# Reading a nanobody interface on a bacterial dehydratase

The binder covers a surface where strands, a helix end and loops meet, mixing nonpolar side chains with exposed backbone. It belongs to the 3-hydroxymyristoyl/3-hydroxydecanoyl-(acyl carrier protein) dehydratase of Desulfobacter.

Target sequence: MTPSVEMADRSGPGYEVSKISMTEASIITARTIFAPESPWFDGHFPDNPIVPGIAQMSMIFDLMQRTMGPGVKLEGFKRVRFKQLIRPNTPISVLIKPAKKTPNRFEYQLTADQKVVCTGFIDIRIGQTVRPPEQGNRM

Starting nanobody (VHH): QVQLVESGGGLVQAGGSLRLSCAASGITVRSVNMAWYRQDPGKQRALVARILKGRFTLYDDSVKGRFTISRDNAKNTVHLQMNSLKPEDTAVYYCNAWDVNTGEDYWGQGTQVTVSS

Residues are numbered sequentially along each chain, not by an antibody scheme. All structures and binding effects here are model predictions, not experimental findings.

Initially, the binder's CDR2 lies against target Met22, Ser26, Met68 and Phe106, while CDR1 and CDR3 meet the helix end around Thr67. The framework reaches toward target Ile126 and the loop beyond. Every replacement is made in the binder, and each mutant is compared with the best design so far.

## 1. p.Arg50Ala

Binder Arg50, in CDR2, hydrogen-bonds to the backbone of target Met68 and Pro70. Can a methyl group stand in?

Result: Predicted binding is greatly reduced, and the model cannot place the binder reliably. Arginine probably anchors it to backbone carbonyls, which alanine's side chain cannot do.

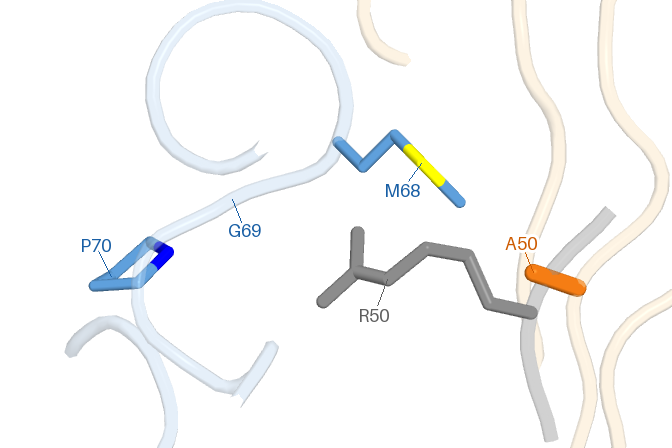
p.Arg50Ala near target Met68, Gly69 and Pro70, with the old side chain gray, the new one orange and target residues blue. Dashes in these pictures mark polar contacts in a single prediction; the text counts only contacts that most of the models share.

## 2. p.Leu52Phe

Binder Leu52, in CDR2, rests against target Met22 and Met68. What does a larger hydrophobe do here?

Result: The replacement is computed to be strongly unfavorable, with no dependable binding geometry. The rigid ring may not fit between the methionines.

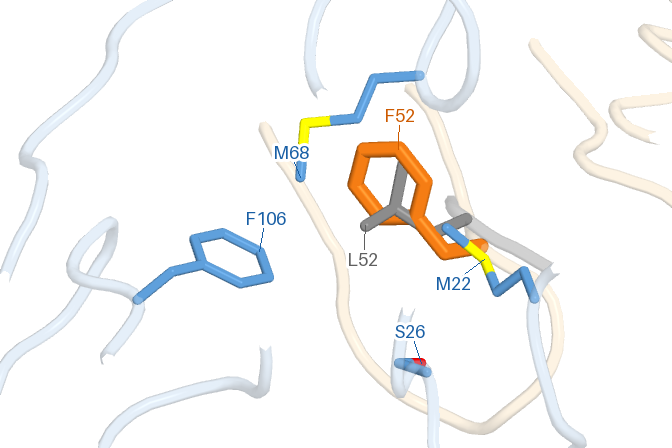
p.Leu52Phe with target Met22, Ser26, Met68 and Phe106.

## 3. p.Asn33Ser

In CDR1, binder Asn33 hydrogen-bonds to the backbone of target Thr67 and Met68. Will a shorter polar residue serve?

Result: Predicted binding is reduced, and the binder's placement becomes uncertain. Serine may lack the reach to cap this helix end.

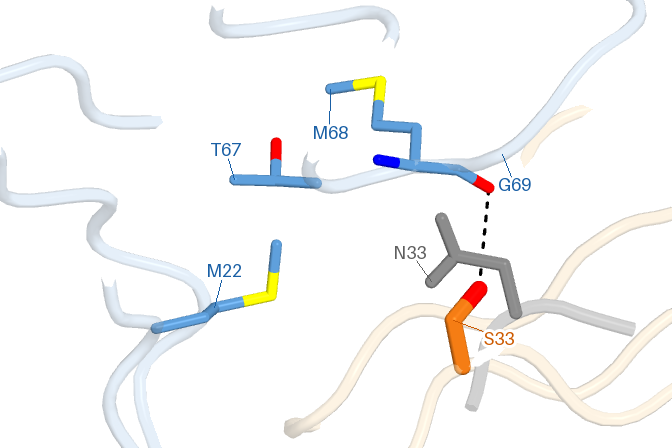
p.Asn33Ser beside target Thr67, Met68 and Gly69.

## 4. p.Phe56Thr

Binder Phe56, in CDR2, lies against target Pro98 and Phe106, and its backbone hydrogen-bonds to target Ser26. How does a small hydroxyl-bearing residue compare?

Result: Predicted binding is improved, and this mutant becomes the best design so far. Threonine keeps the backbone bond and Pro98 contact while adding a side-chain hydrogen bond to Ser26. Binder Leu52 now reaches target Phe106, binder Arg50 leans on target Met68, and binder Leu47 bonds backbone to backbone with target Gly127. The smaller residue may let its neighbors settle closer.

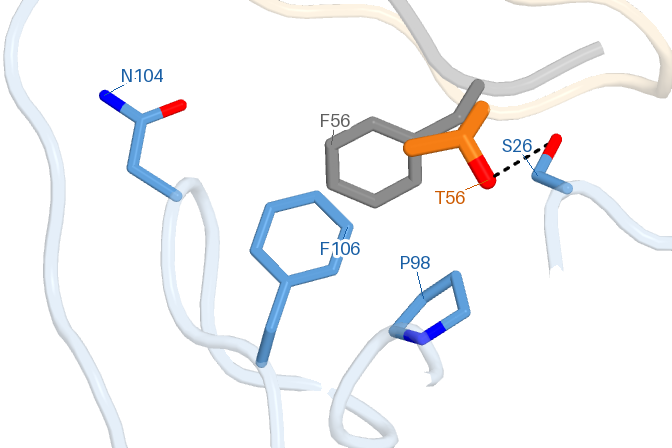
p.Phe56Thr among target Ser26, Pro98, Asn104 and Phe106.

## 5. p.Asn101Ser

Binder Asn101, in CDR3, only grazes target Ile20 and Ser21. Does shortening it matter?

Result: The replacement is expected to reduce affinity. Serine makes no lasting contact, and binder Thr56, Leu58 and Val100 lose touch with target Pro98, Phe106 and Met22, respectively. Asparagine may support the binder's seating indirectly.

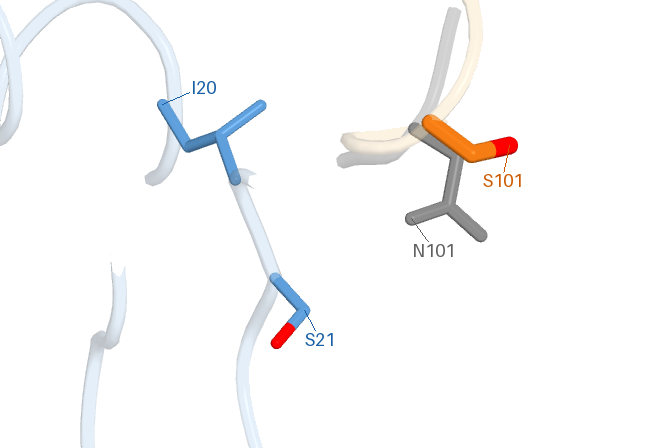
p.Asn101Ser near target Ile20 and Ser21.

## 6. p.Leu52Val

Binder Leu52 now nestles among target Met22, Ser26, Met68 and Phe106. How does a smaller aliphatic residue fare?

Result: Predicted binding is sharply reduced. Valine retains the methionines but misses Ser26 and Phe106, and binder framework contacts with target Pro70, Gly127 and Val130 disappear. It probably underfills the site.

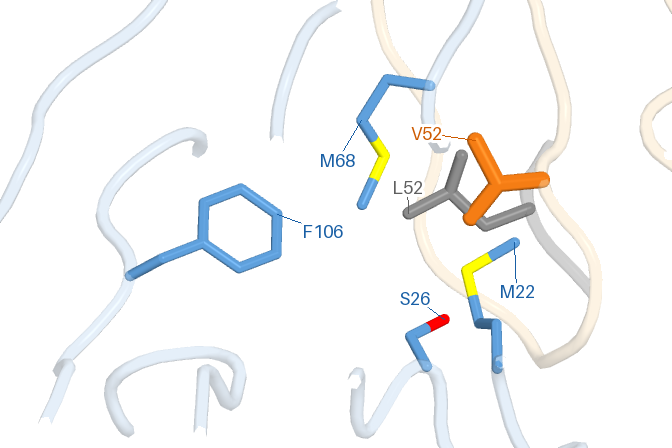
p.Leu52Val with target Met22, Ser26, Met68 and Phe106.

## 7. p.Arg50Glu and p.Asn101Thr

Binder Arg50 bonds to the backbone of target Met68 and Pro70 and lies along Met68 and Gly69; binder Asn101 skims target Ile20 and Ser21. What follows from a charge reversal paired with a polar swap?

Result: The pair is computed to be strongly unfavorable. Glu50 merely brushes target Met68 and Val72, and Thr101 brushes target Ile20. Like alanine, glutamate offers no side-chain donor for backbone carbonyls, a plausible cause, although the second replacement may contribute.

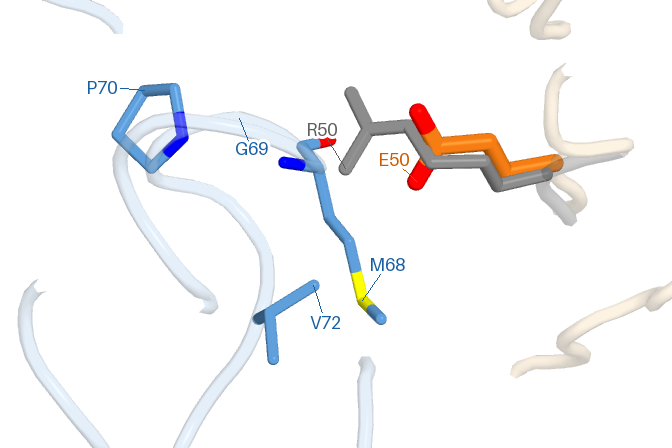
p.Arg50Glu near target Met68, Gly69, Pro70 and Val72.

## 8. p.Leu58Lys and p.Tyr106Asn

Binder Leu58, in CDR2, covers target Asn104, Phe106, Ile124 and Ile126, while binder Tyr106, in CDR3, has no persistent partner. Can both become more polar?

Result: Predicted binding is greatly reduced, with no reliable arrangement of the complex. Putting a charge on a largely nonpolar patch is probably costly, but the two effects cannot be separated.

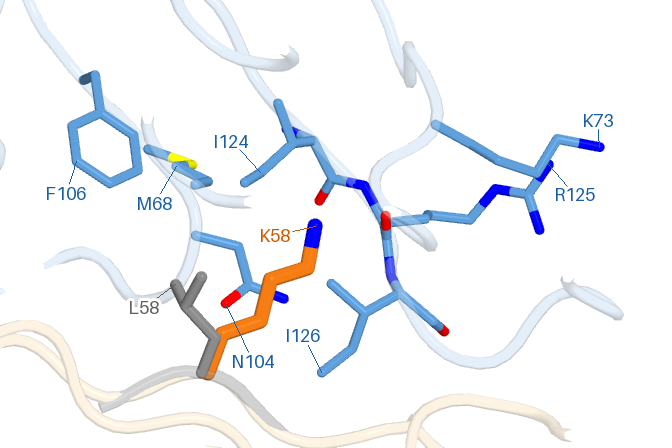
p.Leu58Lys, overlaid on the earlier design's pose, with target Asn104, Phe106, Ile124 and Ile126.

## 9. p.Asp105Tyr

Binder Asp105, in CDR3, initially formed a salt bridge with target Arg131 but now just grazes target Pro70. What does an aromatic ring bring?

Result: It is expected to reduce affinity substantially. Tyrosine does settle against target Pro70 and Pro133, so the contacts do not explain the outcome.

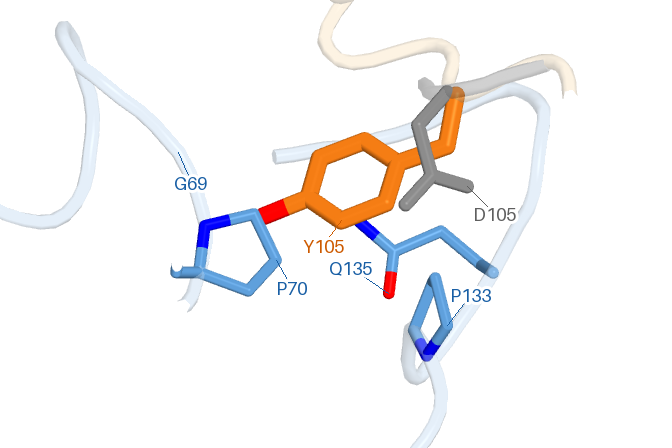
p.Asp105Tyr beside target Gly69, Pro70, Pro133 and Gln135.

## 10. p.Lys53Gln and p.Tyr59Trp

In CDR2, binder Lys53 lies along target Met22 and Thr23, hydrogen-bonding to Met22's backbone and, through its own backbone, to Ser26. Binder Tyr59 lightly contacts target Asn104 and Ile126. How do a neutral amide and a larger ring perform?

Result: Predicted binding is reduced. Both positions keep their contacts, but binder Leu47 loses its bond to target Gly127, and binder Val100 leaves target Met22. Neither replacement can be singled out.

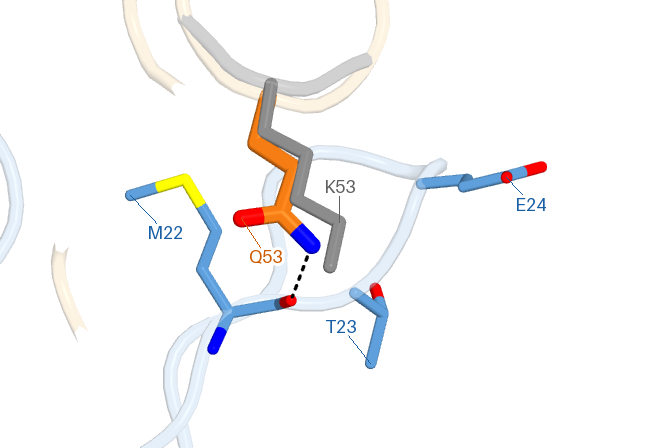
p.Lys53Gln with target Met22, Thr23 and Glu24.

## 11. p.Leu52His and p.Tyr106Phe

Binder Leu52 sits among target Met22, Ser26, Met68 and Phe106; binder Tyr106 has no regular contact. What happens when the first becomes a polar ring and the second loses its hydroxyl?

Result: The combination is computed to be highly unfavorable, leaving the binder's position unresolved. Histidine probably matches leucine's site poorly in shape and polarity, though it is not tested alone.

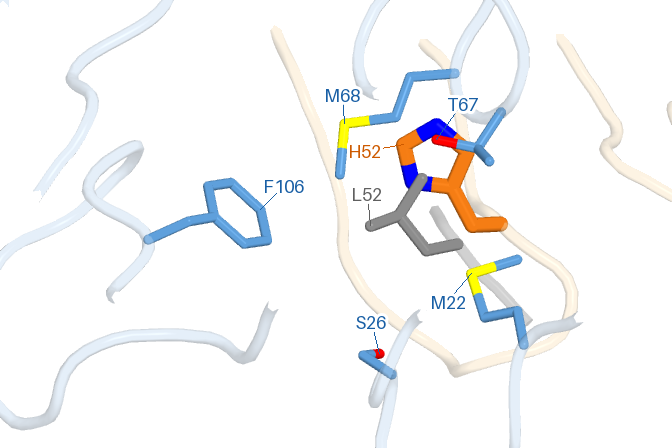
p.Leu52His among target Met22, Ser26, Met68 and Phe106.

## 12. p.Trp98Glu

Binder Trp98, in CDR3, hydrogen-bonds to the backbone of target Arg66 and Thr67 and spreads over Met68, Gly69 and Pro70. Does an acid suit this helix end?

Result: Predicted binding is severely reduced, and no trustworthy complex emerges. Glutamate lacks both the broad ring and its NH donor, and either loss could matter.

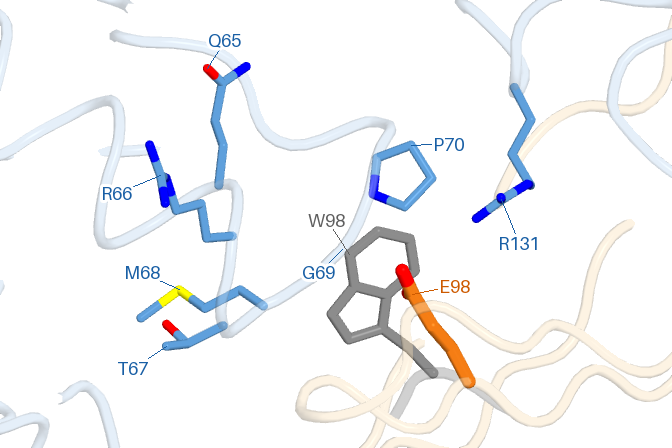
p.Trp98Glu near target Arg66, Thr67, Met68, Gly69 and Pro70.

## 13. p.Leu58Glu

Binder Leu58 lies over target Asn104, Phe106, Ile124 and Ile126. How is a negative charge received?

Result: The replacement is expected to reduce affinity greatly, and the modelled placement is unreliable. Together with the lysine mutant, this suggests a patch that prefers hydrocarbon to either charge.

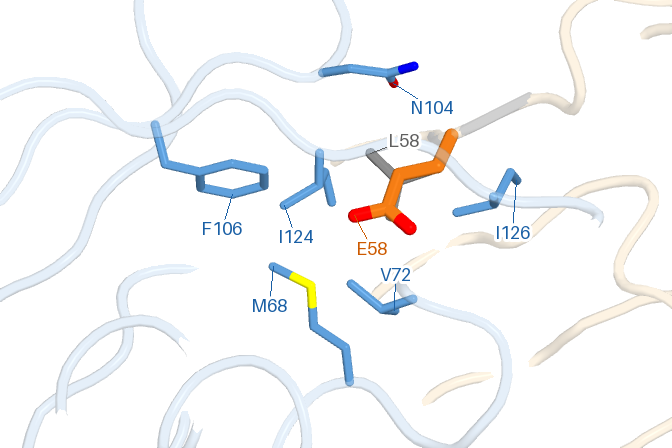
p.Leu58Glu, overlaid on the earlier design's pose, with target Phe106, Ile124 and Ile126.

## 14. p.Asp99Ser and p.Glu104Gln

Binder Asp99 and Glu104, both in CDR3, make no sustained contact with the target. What does neutralizing them do?

Result: The pair is computed to be favorable and joins p.Phe56Thr in the best design so far. Neither new residue holds a contact, while binder Leu47 loses its bond to target Gly127 and binder Leu58 leaves target Phe106. The contacts do not explain the gain; charge or loop shape may matter, and neither replacement earns individual credit.

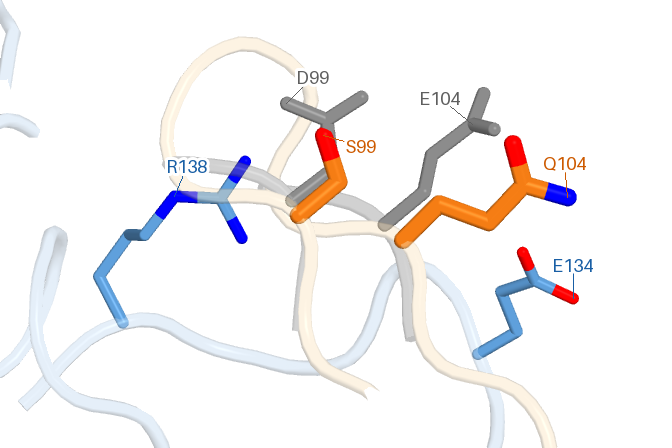
p.Asp99Ser and p.Glu104Gln with target Glu134 and Arg138.

## 15. p.Arg55Asp

Binder Arg55, in CDR2, hydrogen-bonds through its backbone to target Ser26. What does reversing its charge do?

Result: The replacement is expected to enhance affinity and is carried forward. Asp55 only skims Ser26, but the backbone of binder Gly54 now bonds to that serine. Aspartate, common in tight turns, may favor a loop shape that fits better.

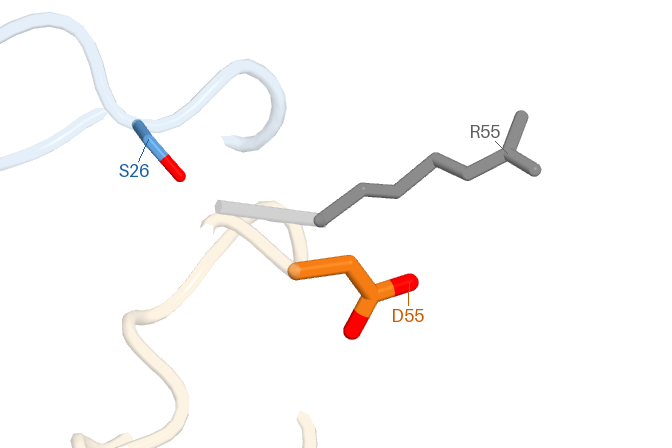
p.Arg55Asp beside target Ser26.

## 16. p.Gly54Leu

Binder Gly54, in CDR2, now provides that backbone bond to target Ser26. Is there room for a side chain?

Result: Predicted binding is greatly reduced, with no convincing docked arrangement. The turn may need glycine's flexibility, or leucine may crowd the target.

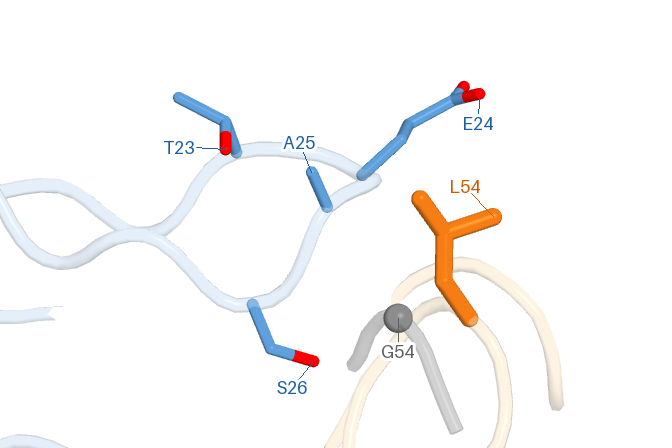
p.Gly54Leu near target Thr23, Glu24, Ala25 and Ser26.

## 17. p.Leu52Ile and p.Tyr59Val

Binder Leu52 touches target Met22, Ser26, Met68 and Phe106, while binder Tyr59 brushes target Ile126. How do two beta-branched residues fit?

Result: Together they are computed to be unfavorable. Ile52 misses Phe106, and Val59 still brushes Ile126. Binder Asp60 gains contact with Ile126, but links to target Arg66, Pro70 and Pro98 are lost. Branching position may matter at 52, though either replacement could be responsible.

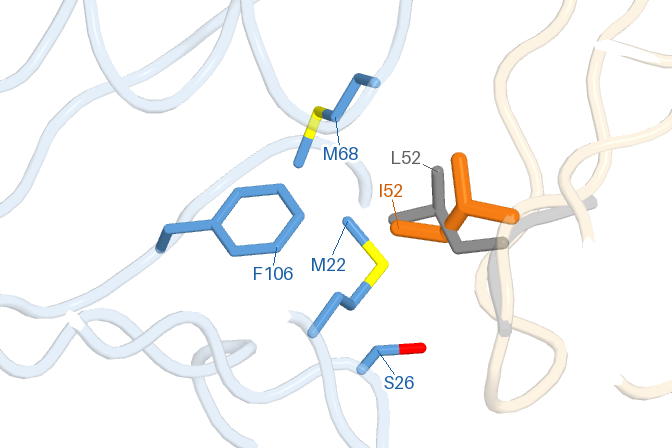
p.Leu52Ile with target Met22, Ser26, Met68 and Phe106.

## 18. p.Leu52Arg

Binder Leu52 occupies the same mostly nonpolar site between target Met22, Ser26, Met68 and Phe106. Can a long, charged side chain take its place?

Result: Predicted binding is sharply reduced, and the model finds no secure placement. Arginine probably brings too much length and charge to a site that fits leucine closely.

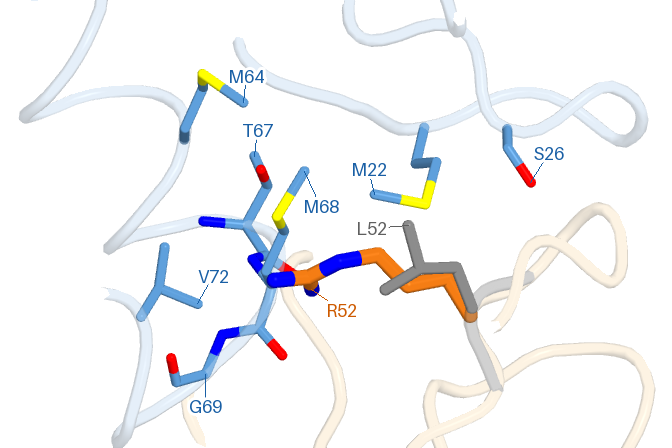
p.Leu52Arg, overlaid on the earlier design's pose, with target Met22, Ser26, Thr67 and Met68.

## What the predictions favor

The best design overall is mutant 15, carrying p.Arg55Asp, p.Phe56Thr, p.Asp99Ser and p.Glu104Gln. Its interface is modelled with confidence, and its predicted binding is much improved over the start.

Final sequence: QVQLVESGGGLVQAGGSLRLSCAASGITVRSVNMAWYRQDPGKQRALVARILKGDTTLYDDSVKGRFTISRDNAKNTVHLQMNSLKPEDTAVYYCNAWSVNTGQDYWGQGTQVTVSS

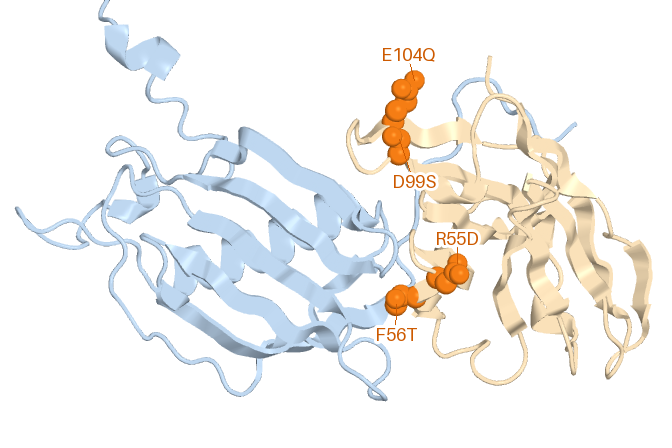
The final complex, with the target pale blue, the binder pale orange and side chains that differ from the start as orange spheres.

Along target Arg66 to Pro70, the predictions favor side chains that can donate hydrogen bonds to exposed backbone: binder Asn33, Arg50 and Trp98, the last also supplying a broad ring. On the nonpolar patches they favor leucine, at binder position 52 against target Met22, Met68 and Phe106, and at 58 against target Ile124 and Ile126.

Around target Ser26, they favor a compact turn of binder Gly54, Asp55 and Thr56. In CDR3, they favor neutral residues at 99 and 104, tested only together, while retaining Asn101 and Asp105.

The changes predicted to be worth avoiding are shorter or acidic substitutes for the donors, any departure from leucine's size and shape at binder position 52, charge at 58, and bulk at 54 or 105.